# Side-chain swaps in a nanobody against Pristionchus gluconokinase

The starting design is a 120-residue nanobody (VHH) that has no reliably predicted position on its target, gluconokinase from Pristionchus. All structures and outcomes here are computed rather than measured, with each effect judged at the interface of a predicted complex.

Target sequence: MQMNWDTVVIMGVSGCGKSSVAEEISRRSQWAMIEGDRFHSVENIEKMKKGIPLDDFDRFPWLKSIREEISRYATVIVSCSALKQSYRQILGEGRISLFVFLDVSKEDLLRRLETRNGHFFPTSLLDSQLSSLQRPTEEENALTITVQQFTPIESIVDRILEYLKC

Starting nanobody: QVKLQQSGGGLVQPGGSLRLSCAASESISRYLALGWYRQAPGNQRELVATIYGNGEIKYADSVKGRFTISRDNAKNTVYLQMNNLEPGDTAVYYCNLLRLDRGGYFVDYWGQGTQVTVSS

Here is the predicted structure of the unmutated complex.
């Protein structure tokens, strides 16, 4: 039956297209968009610059900051990796949130990341993200979209927007 | 790919004011940090002011109370209001936008630089 969604989180590992999909949904729906990466604290930014991995204690305040920003909007689209169930619980607290998982094969992710201008993306970093991924369960309000090579963003967005009407 | 176009600057007497502008070719609302740096001849580039995506603002000690960083998301522009200028503020000023790429690496974008000269 139709849900009164007020929040849509576009999630997935690096290279899956989260920000691009979120931007296009925002443009077509006129919902505001939040880029989750911009909410890292100064401390998190400094750790990442030094190559120090963030842990859950670093990430929970970051996720709570995103969740606080969500409260400023009646409806909002969020780009955030949201790889763990505990992260999704923070982001969705007190909201009617849909988590859209962009499911891209490892082979396609490697191809997408290797074509970036002037950047190298090591396979081990992708493997770490994939091993950390806790795919959304049926108990979560989630929509999994399998993304094939060359799937247009517009097609992904069409499916998400159709689902929101349901 | 973002293009940064700086304006403002010039020659000013001690105690004077200038406002620097940096217009981006795309939305600045999604960046981790927007900032101003400066470089005097013979010195390394140093941070002047940063506004972070979470709203935190950081100033170099030498400019606190005199400089104000601000942003206008509708115009995709970041500003530096410089008051009570001193000869030590003479430098080329650069705007900087910082984001994470799809792989989680930092990417810096720099403006072309704007000369500020405070005559003694």
């Amino acid at each position: 039956m139709q849900m009164n969604w007020d929040t849509v989180v576009i999630m997935g590992v690096s290279g899956c297209g989260k920000s691009s999909v979120a931007e296009e949904i925002s443009r077509r729906s006129q919902w505001a968009m939040i880029e989750g990466d911009r909410f890292h604290s100064v401390e998190n930014i400094e750790k990442m610059k030094k190559g120090i991995p963030l842990d859950d204690f670093d990430r929970f305040p970051w996720l709570k900051s995103i969740r606080e920003e969500i409260s400023r909007y009646a409806t909002v689209i969020v780009s955030c990796s949201a790889l763990k169930q505990s992260y999704r619980q923070i982001l969705g607290e007190g909201r009617i949130s849909l988590f859209v998982f962009l499911d891209v094969s490892k082979e396609d992710l490697l191809r997408r990341l290797e074509t970036r201008n002037g950047h190298f993306f090591p396979t081990s970093l992708l493997d770490s993200q994939l091993s950390s991924l806790q795919r959304p369960t049926e108990e979560e309000n989630a929509l999994t979209i399998t993304v094939q090579q060359f799937t247009p963003i517009e097609s992904i967005v069409d499916r998400i927007l159709e689902y929101l009407k349901c | 790919q973002v293009k940064l176009q700086q304006s403002g600057g010039g020659l000013v007497q001690p105690g004077g004011s200038l406002r620097l502008s940096c217009a981006a070719s795309e939305s600045i609302s999604r960046y981790l940090a927007l900032g101003w740096y400066r470089q005097a001849p013979g010195n390394q580039r140093e941070l002047v002011a940063t506004i972070y995506g979470n709203g935190e603002i950081k100033y170099a000690d030498s400019v606190k109370g005199r400089f104000t960083i601000s942003r206008d998301n509708a115009k995709n522009t970041v500003y530096l209001q410089m008051n009570n200028l001193e000869p030590g503020d003479t430098a080329v000023y650069y705007c900087n936008l910082l984001r994470l790429d799809r792989g989680g690496y930092f990417v810096d974008y720099w403006g072309q630089g704007t000369q500020v000269t405070v005559s003694s």

Residues are numbered sequentially along each chain, not by an antibody scheme. Every swap is in the binder, in one of its antigen-binding loops (CDR1, CDR2 or CDR3). Each mutant is made from, and compared with, the best design so far, called the incumbent.

## 1. L98V and G103S

This mutant combines L98V and G103S in CDR3, and its predicted binding is weaker. Valine is shorter than leucine and branches closer to the backbone, while serine adds a side chain where glycine allows unusual backbone angles. Neither design docks reliably, so contacts cannot explain the loss or assign it to either swap.

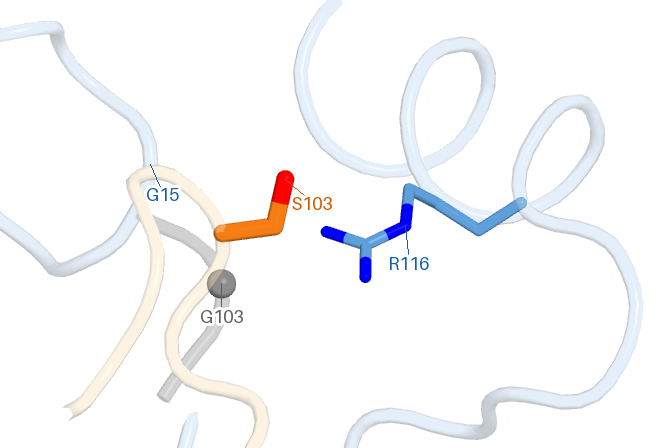
G103S near target G15 and R116, with the old binder laid onto the new pose, the old residue in gray, the new one in orange and target residues in blue. In every panel, a dashed line is a polar contact in that particular model; the text counts only contacts that most of the models share.

## 2. L32F and R102Y

With L32F in CDR1 and R102Y in CDR3, the nanobody is predicted to bind worse. Both swaps introduce aromatic rings, and the second also removes a positive charge. The placement remains uncertain, which leaves the cause unknown.

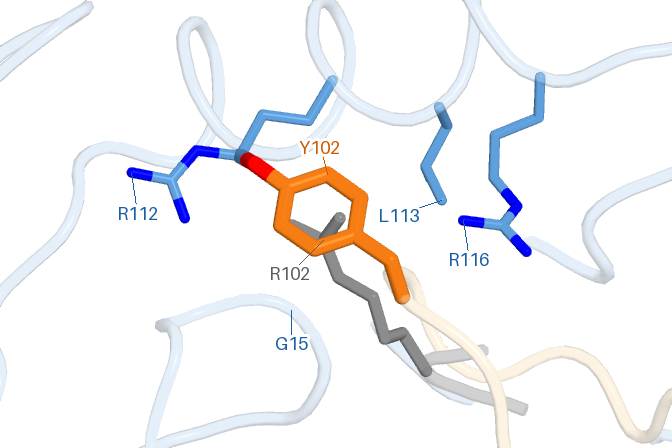
R102Y with target G15, R112, L113 and R116.

## 3. N54D and D101L

Pairing N54D in CDR2 with D101L in CDR3 is predicted to be harmful. One loop gains a carboxylate, and the other exchanges one for a hydrophobic side chain. Again there is no dependable interface from which to read a reason.

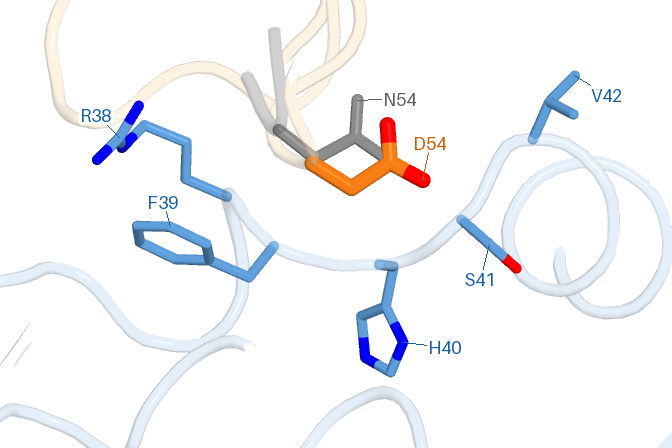
N54D beside the target stretch from R38 to V42.

## 4. Y31V

The CDR1 swap Y31V makes predicted binding weaker. It replaces a large aromatic side chain with a small branched one, but the complex is too uncertain to show why that matters. The starting design is still the incumbent.

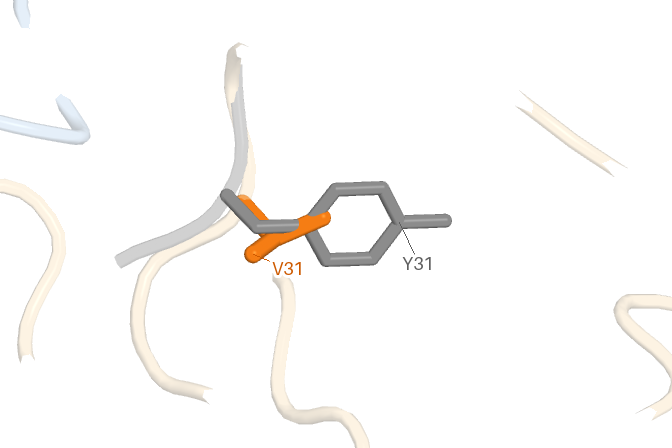
Y31V, with no target residue close enough to be drawn.

## 5. S29L

With S29L in CDR1, predicted binding is far stronger. The nanobody now takes a defined position, in which the backbone of L29 forms a hydrogen bond with R38, a helical residue of the target.

Serine has the same backbone groups, so the leucine side chain probably contributes indirectly. It may settle CDR1 into a suitable shape or offer a nonpolar surface to the long arginine side chain. S29L is carried forward in the new incumbent.

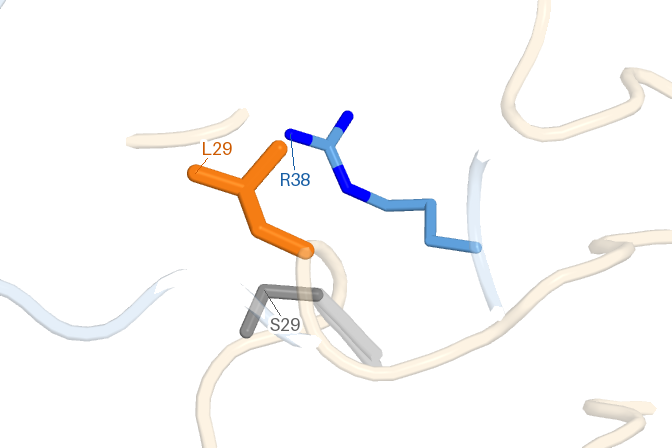
S29L next to target R38.

## 6. N54Q

The mutant carrying N54Q in CDR2 is predicted to bind worse. In the incumbent, N54 only grazes the target stretch from R38 to V42. Glutamine keeps the amide but reaches one methylene farther, and it rests against target F39. Closer contact does not account for the loss, although the longer, more flexible side chain may cost more to hold in place. The swap is not kept here.

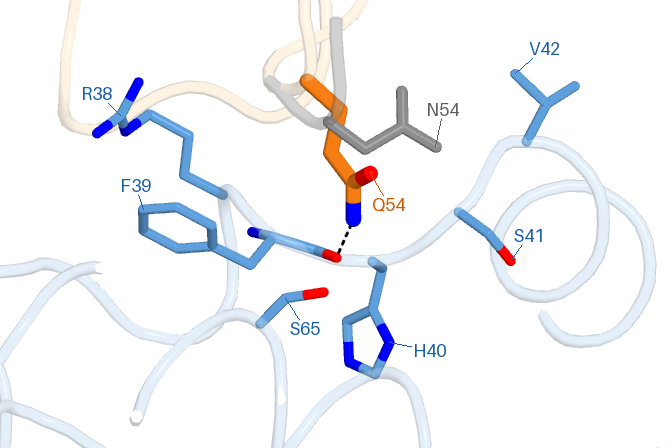
N54Q with target residues R38 to V42 and S65.

## 7. G53A and N54Q

When G53A accompanies N54Q, predicted binding is far weaker. Both CDR2 positions lie lightly against the target near R38 and F39 in the incumbent, whereas the mutant can no longer be placed with confidence.

Only G53A separates this design from mutant 6, so the additional damage points to the alanine. Its methyl group may crowd the interface or disfavor a backbone turn that glycine permits.

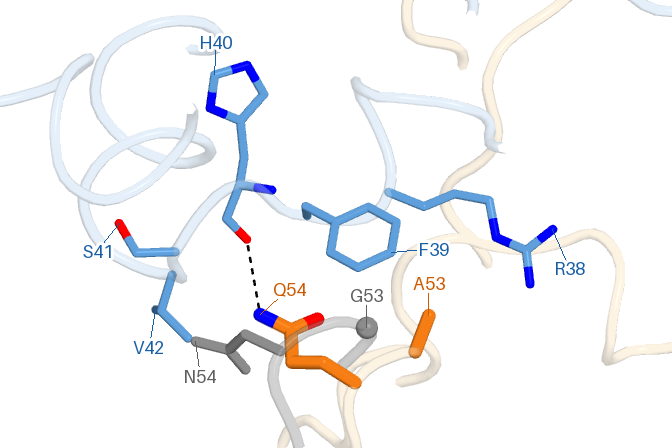
G53A and N54Q alongside target residues R38 to V42.

## 8. N54Q and R102D

Combining N54Q with R102D in CDR3 gives a design predicted to bind far better. Q54 skims the same target stretch as N54, and the clear change is at binder position 102. R102 forms a main-chain hydrogen bond with the backbone of target G15. D102 keeps it, nestles against target G15 and G17, and uses its side chain to accept hydrogen bonds from the backbone of target C16 and G17.

This glycine-rich target segment has the sequence of a P-loop, the motif that cradles nucleotide phosphates in many kinases. Its backbone NH groups should suit a carboxylate much better than a positively charged arginine. Because this design differs from mutant 6 only by R102D, the gain can be credited to the aspartate. Both swaps enter the incumbent.

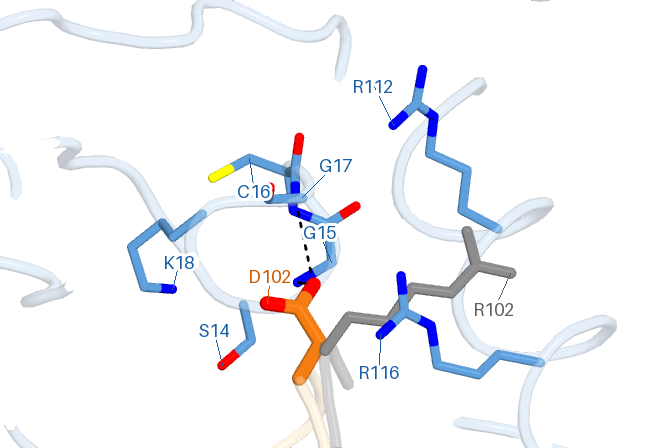
R102D with target residues S14 to K18, R112 and R116.

## 9. L29Q and D102L

Together, L29Q and D102L are predicted to be very harmful. L29 lies against target R38 and bonds to it through the backbone, while Q29 makes only glancing contact with target E35 and R38. L102 has no side-chain group that can accept hydrogen bonds from the P-loop, and it leans on target L113 instead.

Binder R30 also loses its close fit with target E23, and a new bond from the binder's G53 backbone to target R38 does not compensate. Both swapped sites lose interactions, so their shares of the damage cannot be separated.

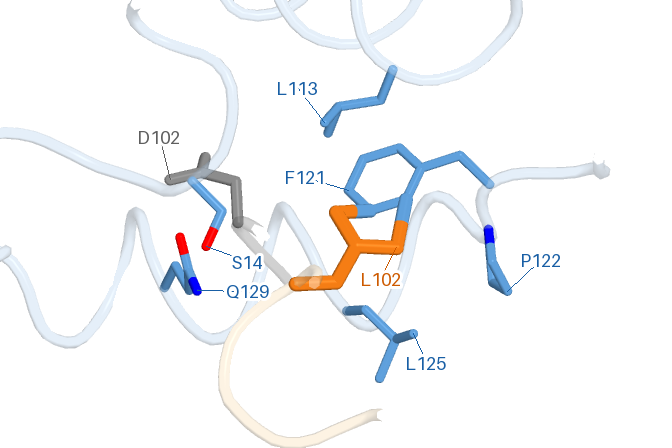
D102L with target S14, L113, F121, P122, L125 and Q129, the old binder laid onto the new pose.

## 10. F106M

Predicted binding is weaker after the CDR3 swap F106M. The F106 ring covers a helical patch formed by target I45, M48 and K49. Methionine still reaches M48 and K49 but gives up I45.

Elsewhere, binder L32 gains contact with target D37 and H40, and Q54 bonds to the backbone of target F39. The decline despite these gains suggests that a broad, rigid ring fits the patch better than a flexible chain does. F106 stays.

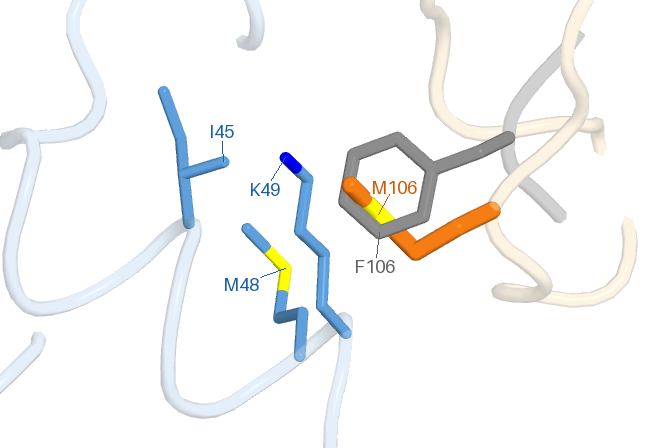
F106M against target I45, M48 and K49.

## 11. Y105L

The CDR3 swap Y105L is predicted to be helpful. Tyrosine rests on target F121, and leucine preserves that contact while also meeting target N117.

Nearby hydrogen bonds rearrange. The D102 backbone loses its bond to the backbone of target G15 and gains one to target K18, while the G103 backbone gains one to target S14. Binder Q54 also bonds to the backbone of target F39. The smaller hydrophobic side chain plausibly lets CDR3 seat better against the P-loop. This mutant becomes the incumbent.

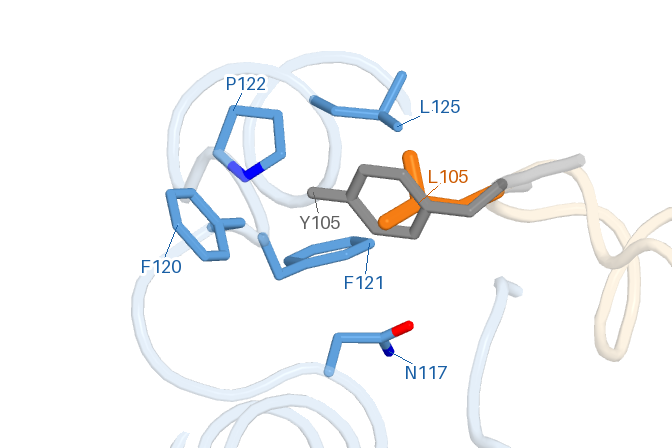
Y105L among target N117, F120, F121, P122 and L125.

## 12. G53S

With G53S in CDR2, the nanobody is predicted to bind far worse. In the incumbent, the G53 backbone forms a hydrogen bond with target R38. Serine instead uses its hydroxyl to bond to the backbone of that arginine.

The effects spread across the interface. Binder R30 no longer lies against target E23, and D102 loses its bonds to the backbone of target G15 and C16 while gaining one to target S20. As with alanine, a small side chain here appears sufficient to disturb how the nanobody sits.

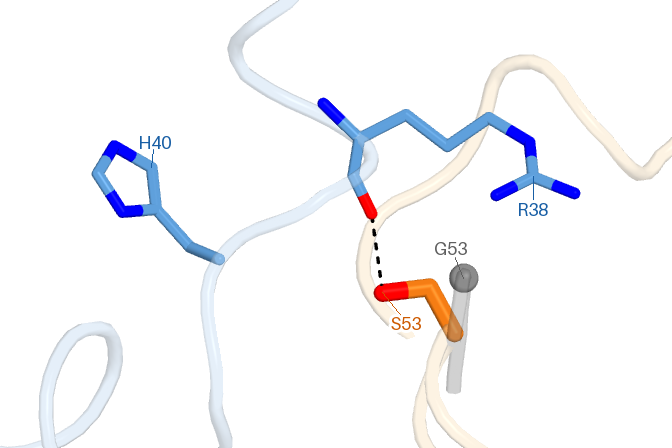
G53S near target R38 and H40.

## 13. G53S and D102F

The combination of G53S and D102F leaves predicted binding far weaker. The incumbent's D102 side chain accepts hydrogen bonds along the target backbone from G15 to S19 and forms a salt bridge with target K18. A bulky, uncharged phenylalanine can do neither, and the mutant has no trustworthy docking position.

G53S alone is already very damaging but still gives a defined complex. The further loss of placement therefore points to D102F.

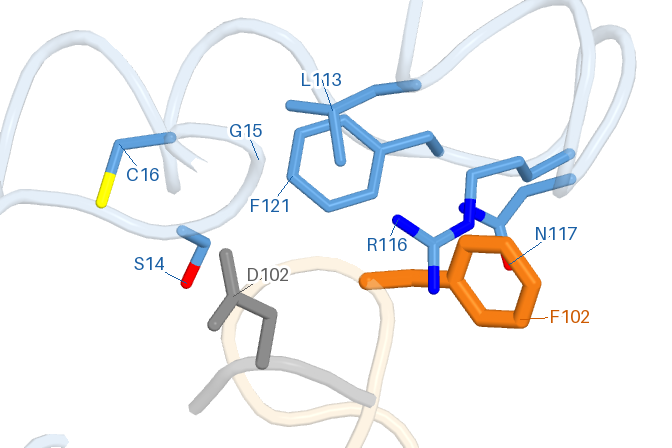
D102F with target S14, G15, C16, L113, R116, N117 and F121, the mutant laid onto the earlier design's pose.

## 14. Y31H

Y31H in CDR1 is predicted to be very harmful. Tyrosine and histidine each only brush target R38, so direct contacts do not explain the size of the effect. Elsewhere, Q54 loses its bond to the backbone of target F39 and L105 parts from target N117, while L32 gains contact with target D37.

Valine at this position is also unfavorable in the starting design. One possible reading of both results is that tyrosine supports the shape of the binder's own loops.

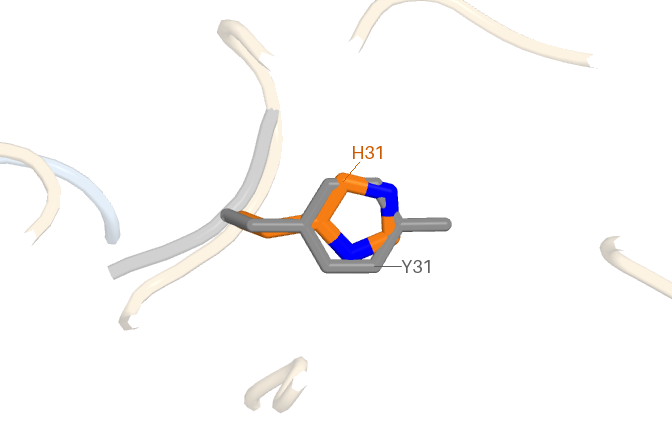
Y31H, with no target residue near enough to appear.

## 15. L100Q

Predicted binding is far weaker with L100Q in CDR3. Leucine fits against target D37 and M48, whereas glutamine retains only M48. A polar amide is probably a poor substitute in this snug position.

The disturbance reaches binder D102, which loses hydrogen bonds with target K18 and regains its main-chain bond with target G15. The bond from Q54 to target F39 also disappears. L100 may thus help to position the aspartate as well as supplying contact of its own.

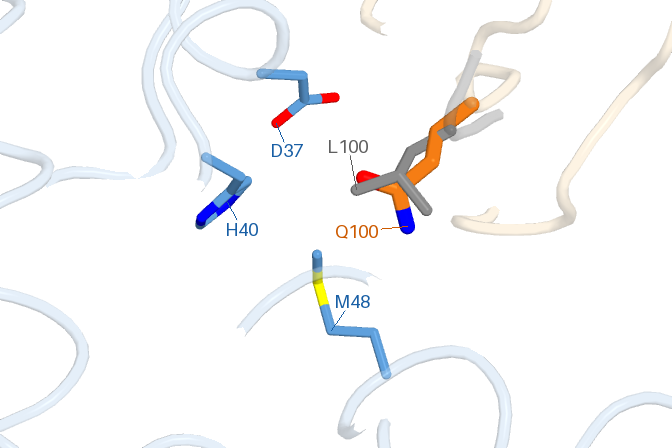
L100Q with target D37, H40 and M48.

## 16. D102H

The D102H mutant is predicted to bind far worse. Histidine makes a main-chain hydrogen bond with target G15, but the aspartate's bonds along the P-loop and its salt bridge with target K18 are gone. The neighboring binder glycines also lose backbone bonds, G103 to target S14 and D37, and G104 to target S14.

This single swap isolates position 102. Histidine is polar but larger and mostly neutral, which suggests that the site favors a compact negative charge over polarity alone.

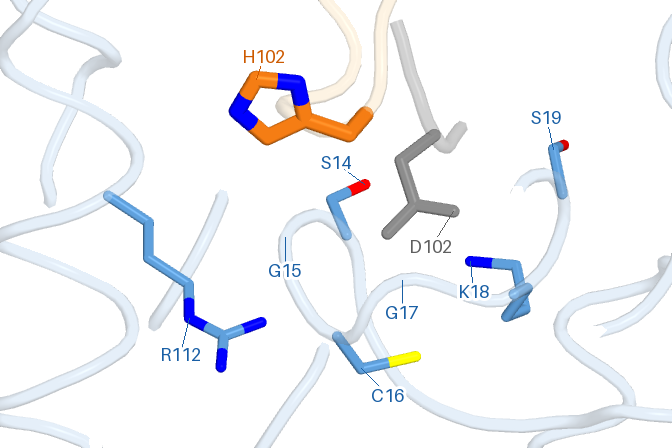
D102H beside target residues S14 to S19 and R112.

## 17. Y31R and G53H

Introducing Y31R and G53H together makes predicted binding far weaker. Locally, the contacts look richer: the R31 backbone bonds to target R38, which Y31 scarcely reaches. H53 lies against the same arginine and bonds to its backbone, replacing the bond made by G53.

However, the whole nanobody shifts. Binder Y52 gains a hydrogen bond to target E46, G104 gains one to target D37, and D102 forms a salt bridge with target R116. Meanwhile, binder L29, R30 and L32 lose their close contacts with target R38, E23 and I45, respectively. The new polar contacts apparently cannot repay the displacement of CDR1. Neither swap can be blamed alone, and neither is kept.

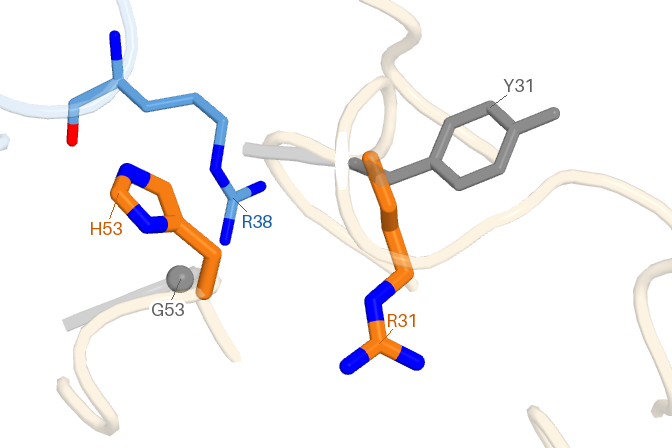
Y31R and G53H around target R38, with the old binder laid onto the new pose.

## The final design

The best design is mutant 11, which carries S29L, N54Q, R102D and Y105L. It is predicted to bind far better than the starting nanobody, and its interface is modelled with confidence.

Final nanobody: QVKLQQSGGGLVQPGGSLRLSCAASESILRYLALGWYRQAPGNQRELVATIYGQGEIKYADSVKGRFTISRDNAKNTVYLQMNNLEPGDTAVYYCNLLRLDDGGLFVDYWGQGTQVTVSS

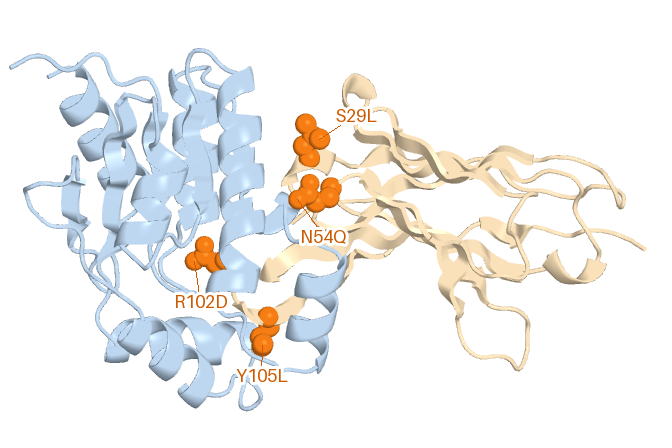
The whole final complex, with the target in pale blue, the binder in pale orange and the side chains that differ from the start as orange spheres.

## What this target wants from a binder

The predictions most clearly favor a small, negatively charged side chain in the target's P-loop. Binder D102 fills this role by accepting backbone hydrogen bonds and pairing with target K18. Arginine and histidine both do far worse there, as do the double mutants containing leucine or phenylalanine. Beside it, binder G103 and G104 offer their backbones to target S14, and D101 forms a salt bridge with target R116.

Around this polar anchor, the predictions favor hydrophobic CDR3 side chains of particular shapes. Leucine at 100 fits against target D37 and M48, leucine at 105 against target N117 and F121, and phenylalanine at 106 across target I45, M48 and K49. Glutamine at 100, tyrosine at 105 and methionine at 106 are each less favorable.

The other main contact region surrounds target R38. Here the predictions favor leucine at binder position 29 and glycine at 53, where every mutant with a side chain fares far worse. They also favor keeping Y31 despite its marginal contact. Binder R30 pairs with target E23, while L32 and Y52 meet target I45, although no single swap tests these roles. Q54 bonds to target F39 and S65, but N54Q alone is predicted to be harmful, so its presence is no evidence of a preference for glutamine.

Overall, the predictions argue against swaps that add a local contact while loosening the aspartate in the P-loop or moving CDR1 and CDR2 from their positions around target R38.